# A helical minibinder against a bacterial SurA-like protein

The starting design is a 79-residue minibinder with four helices, and the model finds no definite way to seat it on its target, a bacterial SurA N-terminal domain-containing protein. All structures and binding outcomes here come from a structure prediction model, and none has been measured in an assay.

Target sequence: MAPRRFARAAALAVLALSPASAQQPELIERTMAIVGGQAITLSDARAAASLGLVDVGRSVEPDQTATARLVDRELMLREVRRYAPPAPSEAAIDARLAELRQAFPEPTLTRVFEATGLTEARLRAWVRDDLRTQTYLLQRFASASTPTDAEIAAAYVQQRPEFDAAGTTFEHAAPILRERLIASRRRELIADWVADLRRRTEVILLVQ

Starting design: MSLAELLSEPQDEKDRIISELYGVFVVLWQEKVKKNPDSEEDLKTAFSEFLEEAEDVIVNLSDYYEELIELVEEFLDSL

A model of the two together, with the target as the first chain:
């Protein structure tokens, strides 16, 4: 079966199973959450999910999942604004926007802009804020996320079957394990920090 | 590496691509079918056009179709 024919046939078969849904009018803007007085809207949630600016994974309730991610993002942004780390260069912002455009065909970006009211200027500001936040998180948690050599060795022993199956020596596994440990610890540290921010900040969820 | 990737569990490239493709389908469904059930052909056309364009960006796009179909079917069953 030719890949293009299969893809179209599969898409058509899936669409034939779609329930009839005479829903509300075209996108009705509504507030999904309020974080310290800052509103997060349905348009924000849909723009972020559509462009991969937040990870909704395989959620069957993507609007709610995207909203939860944006609440956490706004909590972090409030702290980033207070510490005022250096703004990213225009070149860094341009590079990230280019990566976004490479991930999506141009007509898809146009459709998202039209559906959500997102503008090029707002997307650029969003990317700038993400780059500032990313830099802040990497710097804030760099030391606390670094594993010891003993911890890397223990991880190798624990994951030995994976590396034995791949024929990977400890020497080659160690940098892989180090990166995995750093990423995992950083996620835990960020989650704990955001939980603390949420306890200290007014968060109102308006969507069930 | 993006902020979303920094905050997320690690995933291999296949899972990331499938999640992105699924996300596009969900958005198109919300724009076309949720608002107007008679727009089923418009959704099929829009998603097919997206997939044709994605072939220029994603190597071996057809490798993802089986899992993508499963996700889309699960989404539709949840409605």
């Amino acid at each position: 079966m030719a890949p293009r024919r299969f893809a179209r046939a599969a898409a058509l078969a899936v669409l034939a199973l779609s329930p009839a849904s005479a829903q509300q009018p075209e996108l009705i803007e509504r507030t999904m959450a309020i974080v310290g007085g800052q509103a997060i809207t349905l348009s924000d949630a849909r723009a972020a999910a559509s462009l991969g600016l937040v990870d909704v994974g395989r959620s069957v309730e993507p609007d709610q999942t995207a909203t939860a991610r944006l609440v956490d993002r706004e909590l972090m942004l409030r702290e980033v604004r207070r510490y005022a780390p250096p703004a990213p260069s225009e070149a860094a912002i341009d590079a990230r926007l280019a990566e976004l455009r490479q991930a999506f065909p141009e007509p898809t970006l146009t459709r998202v802009f039209e559906a959500t009211g997102l503008t090029e200027a707002r997307l650029r500001a969003w990317v700038r804020d993400d780059l500032r936040t990313q830099t802040y998180l990497l710097q804030r948690f760099a030391s606390a996320s670094t594993p010891t050599d003993a911890e890397i060795a223990a991880a190798y022993v624990q994951q030995r079957p994976e590396f034995d199956a791949a024929g990977t020596t400890f020497e080659h596994a160690a940098p892989i394990l180090r990166e995995r440990l750093i990423a995992s610890r950083r996620r835990e540290l960020i989650a704990d920090w955001v939980a603390d921010l949420r306890r200290r900040t007014e968060v109102i969820l308006l969507v069930q | 590496m993006s902020l979303a990737e920094l905050l997320s569990e690690p995933q291999d490239e296949k899972d990331r691509i499938i999640s992105e493709l699924y996300g596009v389908f969900v958005v198109l469904w919300q724009e076309k079918v949720k608002k107007n059930p008679d727009s089923e052909e418009d959704l099929k056309t829009a998603f097919s056009e997206f997939l044709e364009e994605a072939e220029d960006v994603i190597v071996n796009l057809s490798d993802y179709y089986e899992e993508l179909i499963e996700l889309v079917e699960e989404f539709l069953d949840s409605l």

Each candidate is made from the working design, the best one so far, and is compared with it. All changes are in the binder.

## Positions around the four helices

L7Y, in helix 1, is predicted to weaken binding. The change replaces leucine with a larger aromatic side chain carrying a hydroxyl. Neither version has a reliable placement on the target, so contacts cannot explain the loss, and L7 stays.

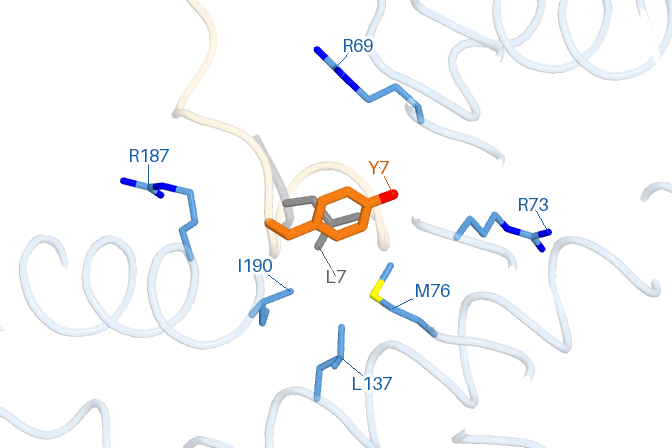
L7Y near target M76, L137 and I190, with the old side chain in gray, the new one in orange and target residues in blue. Dashes in these pictures mark polar contacts in a single prediction; the text follows the consensus of the predictions, so the two can differ.

With S62E, in helix 4, computed binding is about the same. The new glutamate rests against target F6, whereas the serine version has no dependable position to compare. This contact brings no evident advantage, and the change is not kept.

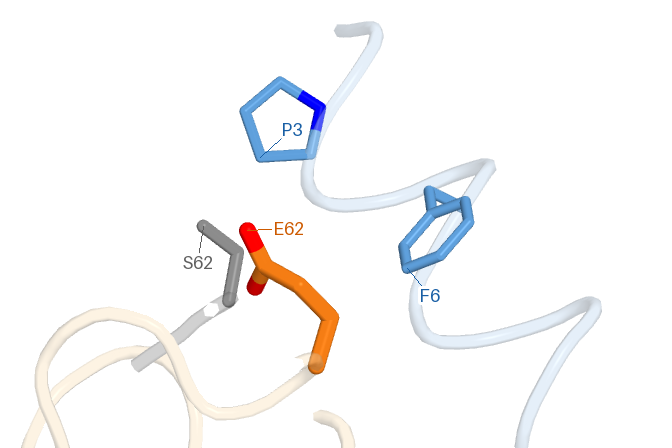
S62E with target P3 and F6.

F47K puts a charged lysine in place of a phenylalanine in helix 3, and the modelled interaction is essentially unchanged. The binder's placement remains uncertain, so the candidate says little about which chemistry suits this position. The working design keeps F47.

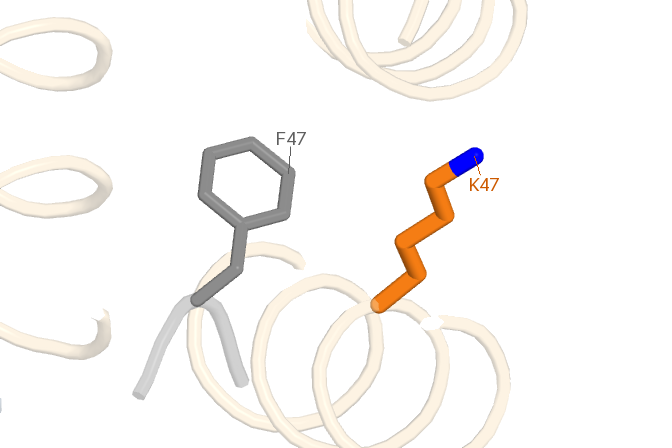
F47K, with the old binder laid onto the new pose and no target residue near enough to draw.

E40L, also in helix 3, leaves computed binding about where it was. A negative charge gives way to a hydrophobic side chain, but the leucine finds no lasting partner on the target. The change is set aside.

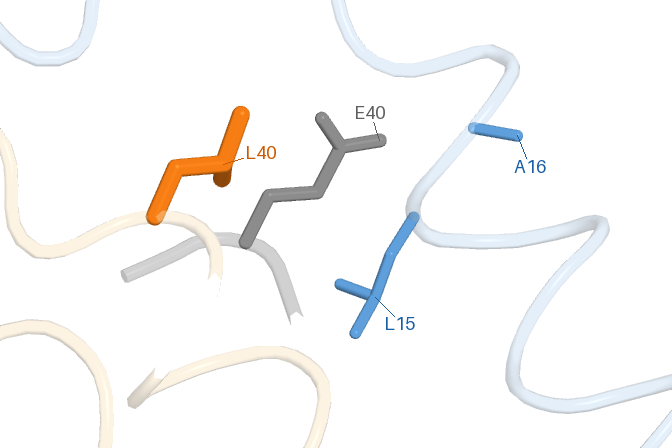
E40L with target L15 and A16.

The next candidate combines Y22D in helix 2, F50Y in helix 3 and S78T in helix 4, and computed binding goes down. The model cannot place the binder with confidence before or after, and the loss cannot be assigned to any one change. None is carried forward.

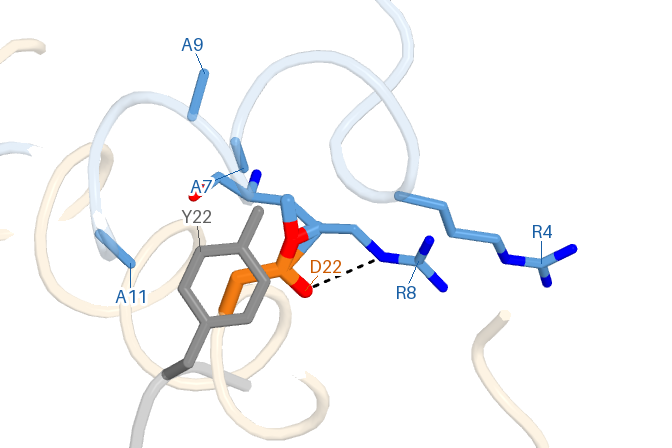
Y22D near target R4, A7 and R8, with the old binder laid onto the new pose.

## Helix 2, helix 1 and the target loop around R58

E20R, in helix 2, makes the modelled interaction far stronger. The previously unsettled binder now has a defined seat, with R20 lying against target G52 and F104. Although the change reverses a charge, the arginine shows no salt bridge to the target. Its long side chain and flat guanidinium group may suit packing against a glycine and an aromatic ring, and removing the glutamate may also help. This candidate becomes the working design.

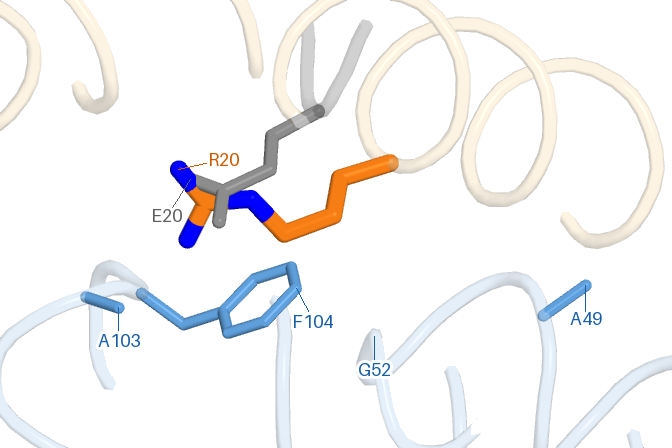
E20R with target A49, G52, A103 and F104.

D15G, in helix 2, has little effect on computed binding. The aspartate packs against target R58 and forms a salt bridge with it, while glycine only grazes target G57 and R58. Binder D12 picks up a salt bridge to the same arginine, which plausibly offsets the loss. The change is not adopted.

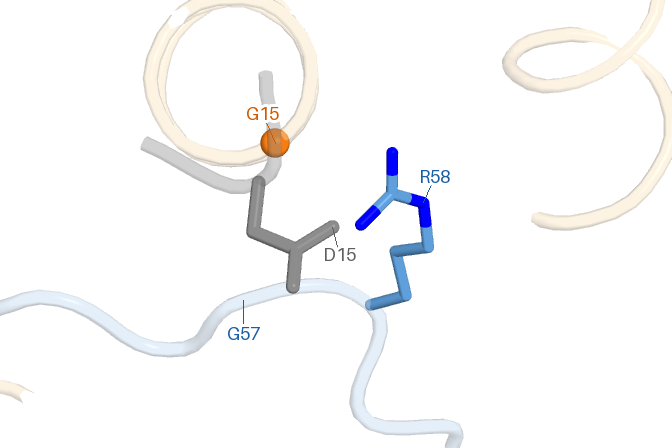
D15G with target G57 and R58.

When L7Y is made in helix 1 of the design carrying R20, computed binding drops. Leucine sits against target I190, and tyrosine keeps that contact while also reaching target M76. However, binder L3 loses its packing on target Q134. The larger ring may nudge helix 1 out of its fit, gaining contact at one position at the expense of another. L7 is retained.

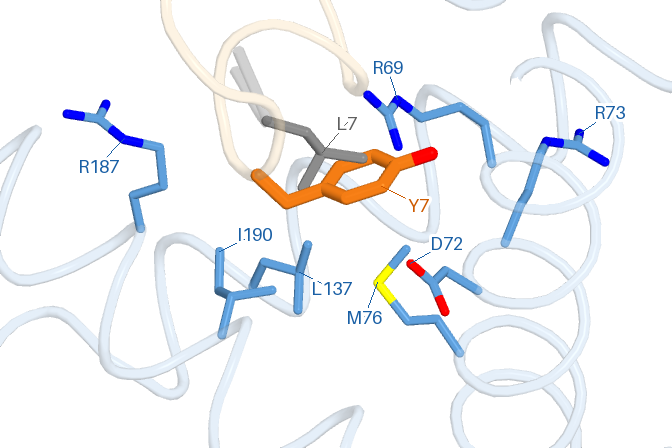
L7Y among target residues including M76, L137, R187 and I190.

E67R reverses a charge in helix 4 and is predicted to weaken binding. The glutamate forms a salt bridge with target R58. Arginine still packs there, but it sets one positive charge beside another, a likely reason for the loss. Elsewhere, binder K32 comes close to the like-charged target R111, binder S19 loses its hydrogen bond to the backbone of target V56, and binder V26 comes away from target R46. The working design keeps E67.

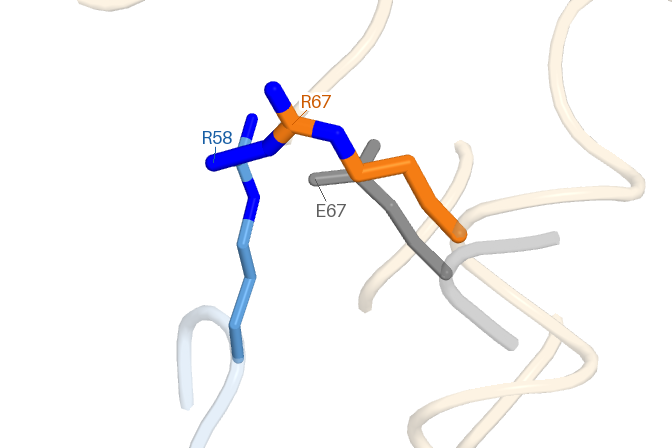
E67R with target R58.

## The middle of helix 2 and helix 4

With G23K, in helix 2, computed binding falls sharply. The glycine lies in light contact with target A49 and S50, and with lysine the binder no longer has a dependable placement. Helix 2 probably passes so close to the target here that a long, charged side chain has no room. A residue with very little contact can thus matter because it is small. G23 stays.

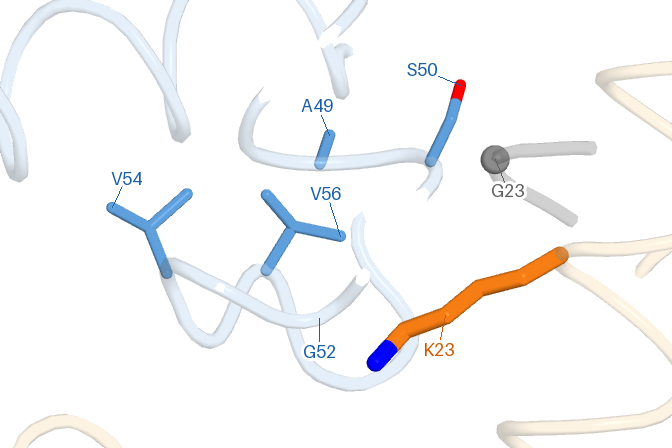
G23K with target A49, S50, G52, V54 and V56.

Y22M, one position earlier in helix 2, is predicted to strengthen binding. The tyrosine leans on target P62, whereas methionine makes no persistent target contact, and binder L76 also loses its packing on target S18. These contacts do not explain the gain. A slimmer, more flexible side chain might let the surrounding surfaces settle better, but that is conjecture. M22 joins R20 in the working design.

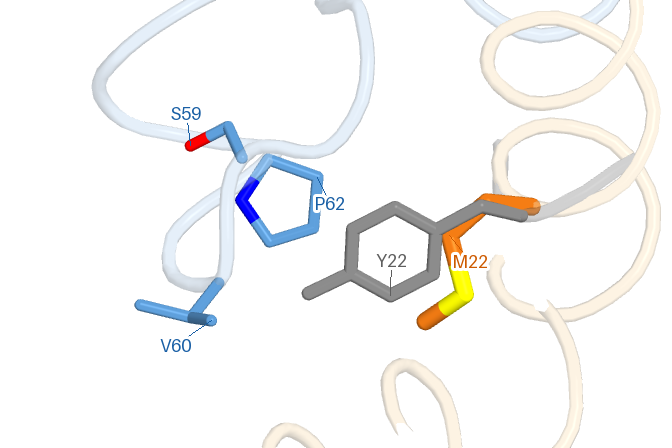
Y22M with target S59, V60 and P62.

The modelled interaction gets weaker with I69F, in helix 4. Isoleucine packs against target V14, but phenylalanine holds no stable contact, and the binder shifts on the target. Binder L3 gains a backbone hydrogen bond to target Q134, and binder V57 meets target F104 and P105. In exchange, binder R20 leaves target G52, binder F50 leaves target P105, and binder Q30 loses its hydrogen bond to the backbone of target A115. In this background the bulkier ring seems to favor a poorer seating, and the candidate is dropped.

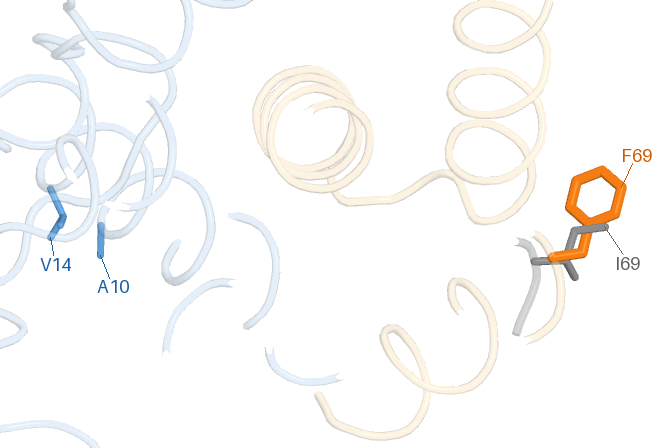
I69F with target A10 and V14.

S19H, in helix 2, is predicted to weaken binding greatly. Serine fits against target V56 and G57 and hydrogen bonds to the V56 backbone. Histidine still touches V56 but bonds to the G57 backbone instead. Along helix 2, binder I18 loses target R58 and binder V24 loses target S50, which suggests that the ring is too large for this close approach.

Several apparent gains do not make up for it. Binder L3 forms a backbone hydrogen bond to target Q134, binder A4 meets target V54, binder S8 hydrogen bonds to target D55, and binder K14 moves away from the like-charged target R58. The working design keeps S19.

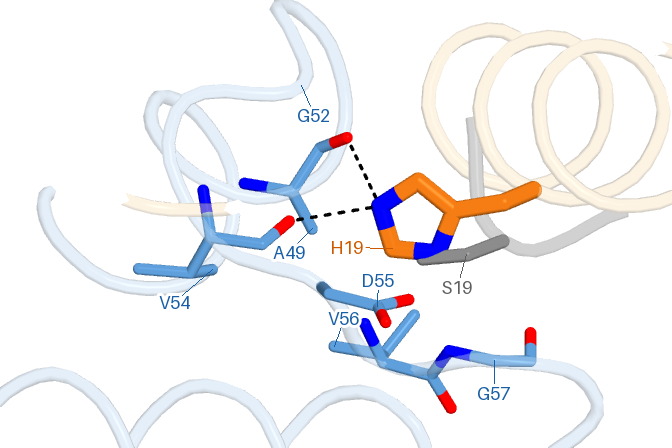
S19H with target residues including V54, D55, V56 and G57.

## The target's N-terminal helix and the binder's N-terminal region

One candidate brings together E9D in the loop after helix 1, K34A in helix 2 and I69F in helix 4, and computed binding goes up. The shorter D9 preserves the salt bridge that E9 makes with target R187 and also packs against that arginine. K34 has no regular target partner, while A34 touches target E26. F69 keeps the isoleucine's contact with target V14 and extends to target A10 and A11, a nonpolar helical surface that could suit an aromatic ring. Binder E55 also comes to rest on target R4.

Since I69F alone lowers computed binding, the phenylalanine's fit appears to depend on its companions, and no single change can take the credit. All three enter the working design.

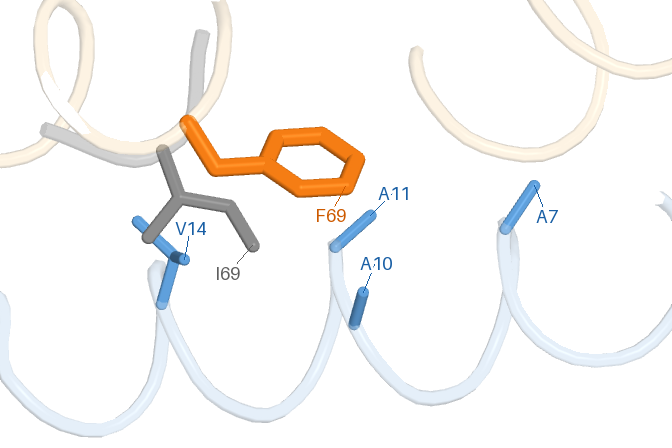
I69F, made together with E9D and K34A, with target A7, A10, A11 and V14.

On this working design, D15G in helix 2 makes the modelled interaction stronger. The aspartate's packing and salt bridge with target R58 are lost, and glycine only brushes target D55, G57 and R58. As before, binder D12 takes over the salt bridge. This time binder A4 also packs against target V54 and binder S8 hydrogen bonds to target D55, while binder D9 gives up its packing and salt bridge with target R187 and binder E52 leaves target R8.

Removing the side chain may let helix 1 and the following loop settle against the target loop. The same A4 and S8 contacts appear with S19H, so they are not sufficient in themselves. The earlier neutral result for D15G suggests that its benefit depends on the changes adopted since. G15 is carried forward.

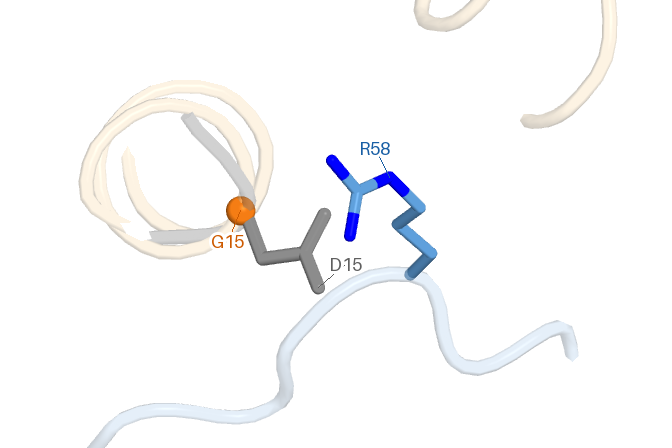
D15G with target R58.

L6M, in helix 1, leaves computed binding roughly level. Leucine nestles against target Q134, L137, L138 and R186, and methionine keeps all of these except R186. This largely hydrophobic patch seems to accept either of these similarly sized side chains. L6 remains.

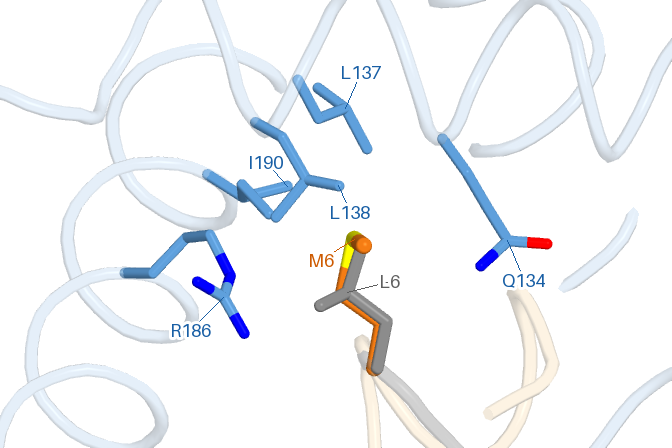
L6M with target Q134, L137, L138, R186 and I190.

## The interface as a whole

The best design overall carries E9D, D15G, E20R, Y22M, K34A and I69F. Its predicted binding is far stronger than that of the starting design, and the model is confident in its interface.

Final design: MSLAELLSDPQDEKGRIISRLMGVFVVLWQEKVAKNPDSEEDLKTAFSEFLEEAEDVIVNLSDYYEELFELVEEFLDSL

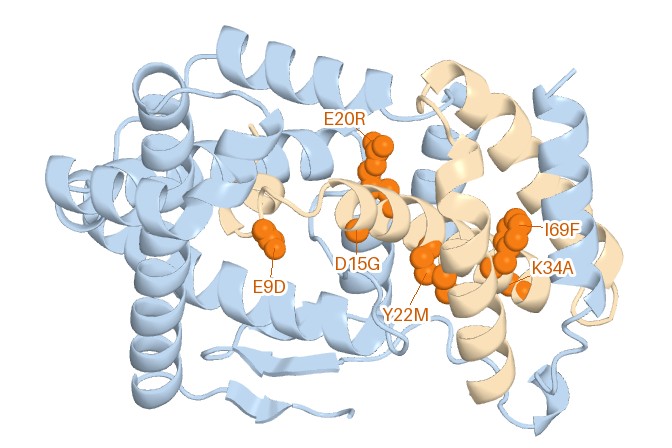
The whole final complex, with the target in pale blue, the binder in pale orange and the side chains that differ from the start as orange spheres.

The predictions favor a binder that lays helix 2 closely along the target from R46 to R58. Arginine at binder position 20, against target G52, gives the one large predicted gain. Nearby, small residues are preferred: serine at 19, which hydrogen bonds to target D55 and the V56 backbone, and glycine at 23. Further along, binder V24, V26, V27 and L28 supply nonpolar packing against target R46, S50, T108, R111 and V112, and binder Q30 adds hydrogen bonds, although no candidate tests these positions.

Around that helix, the predictions favor acidic partners for target R58, here binder E67 and D12. Helix 1 does best with medium-sized hydrophobic side chains: leucine or methionine at 6 against target L137 and L138, and leucine at 7 against target I190. Methionine is preferred to tyrosine at binder position 22 for reasons the contacts do not reveal. Binder G15 and F69 belong to improved designs only in particular backgrounds, so they should be reassessed in any other.

What the predictions advise against in the binder is a bulky side chain at 19 or 23, tyrosine at 7, and a positive charge at 67 facing target R58.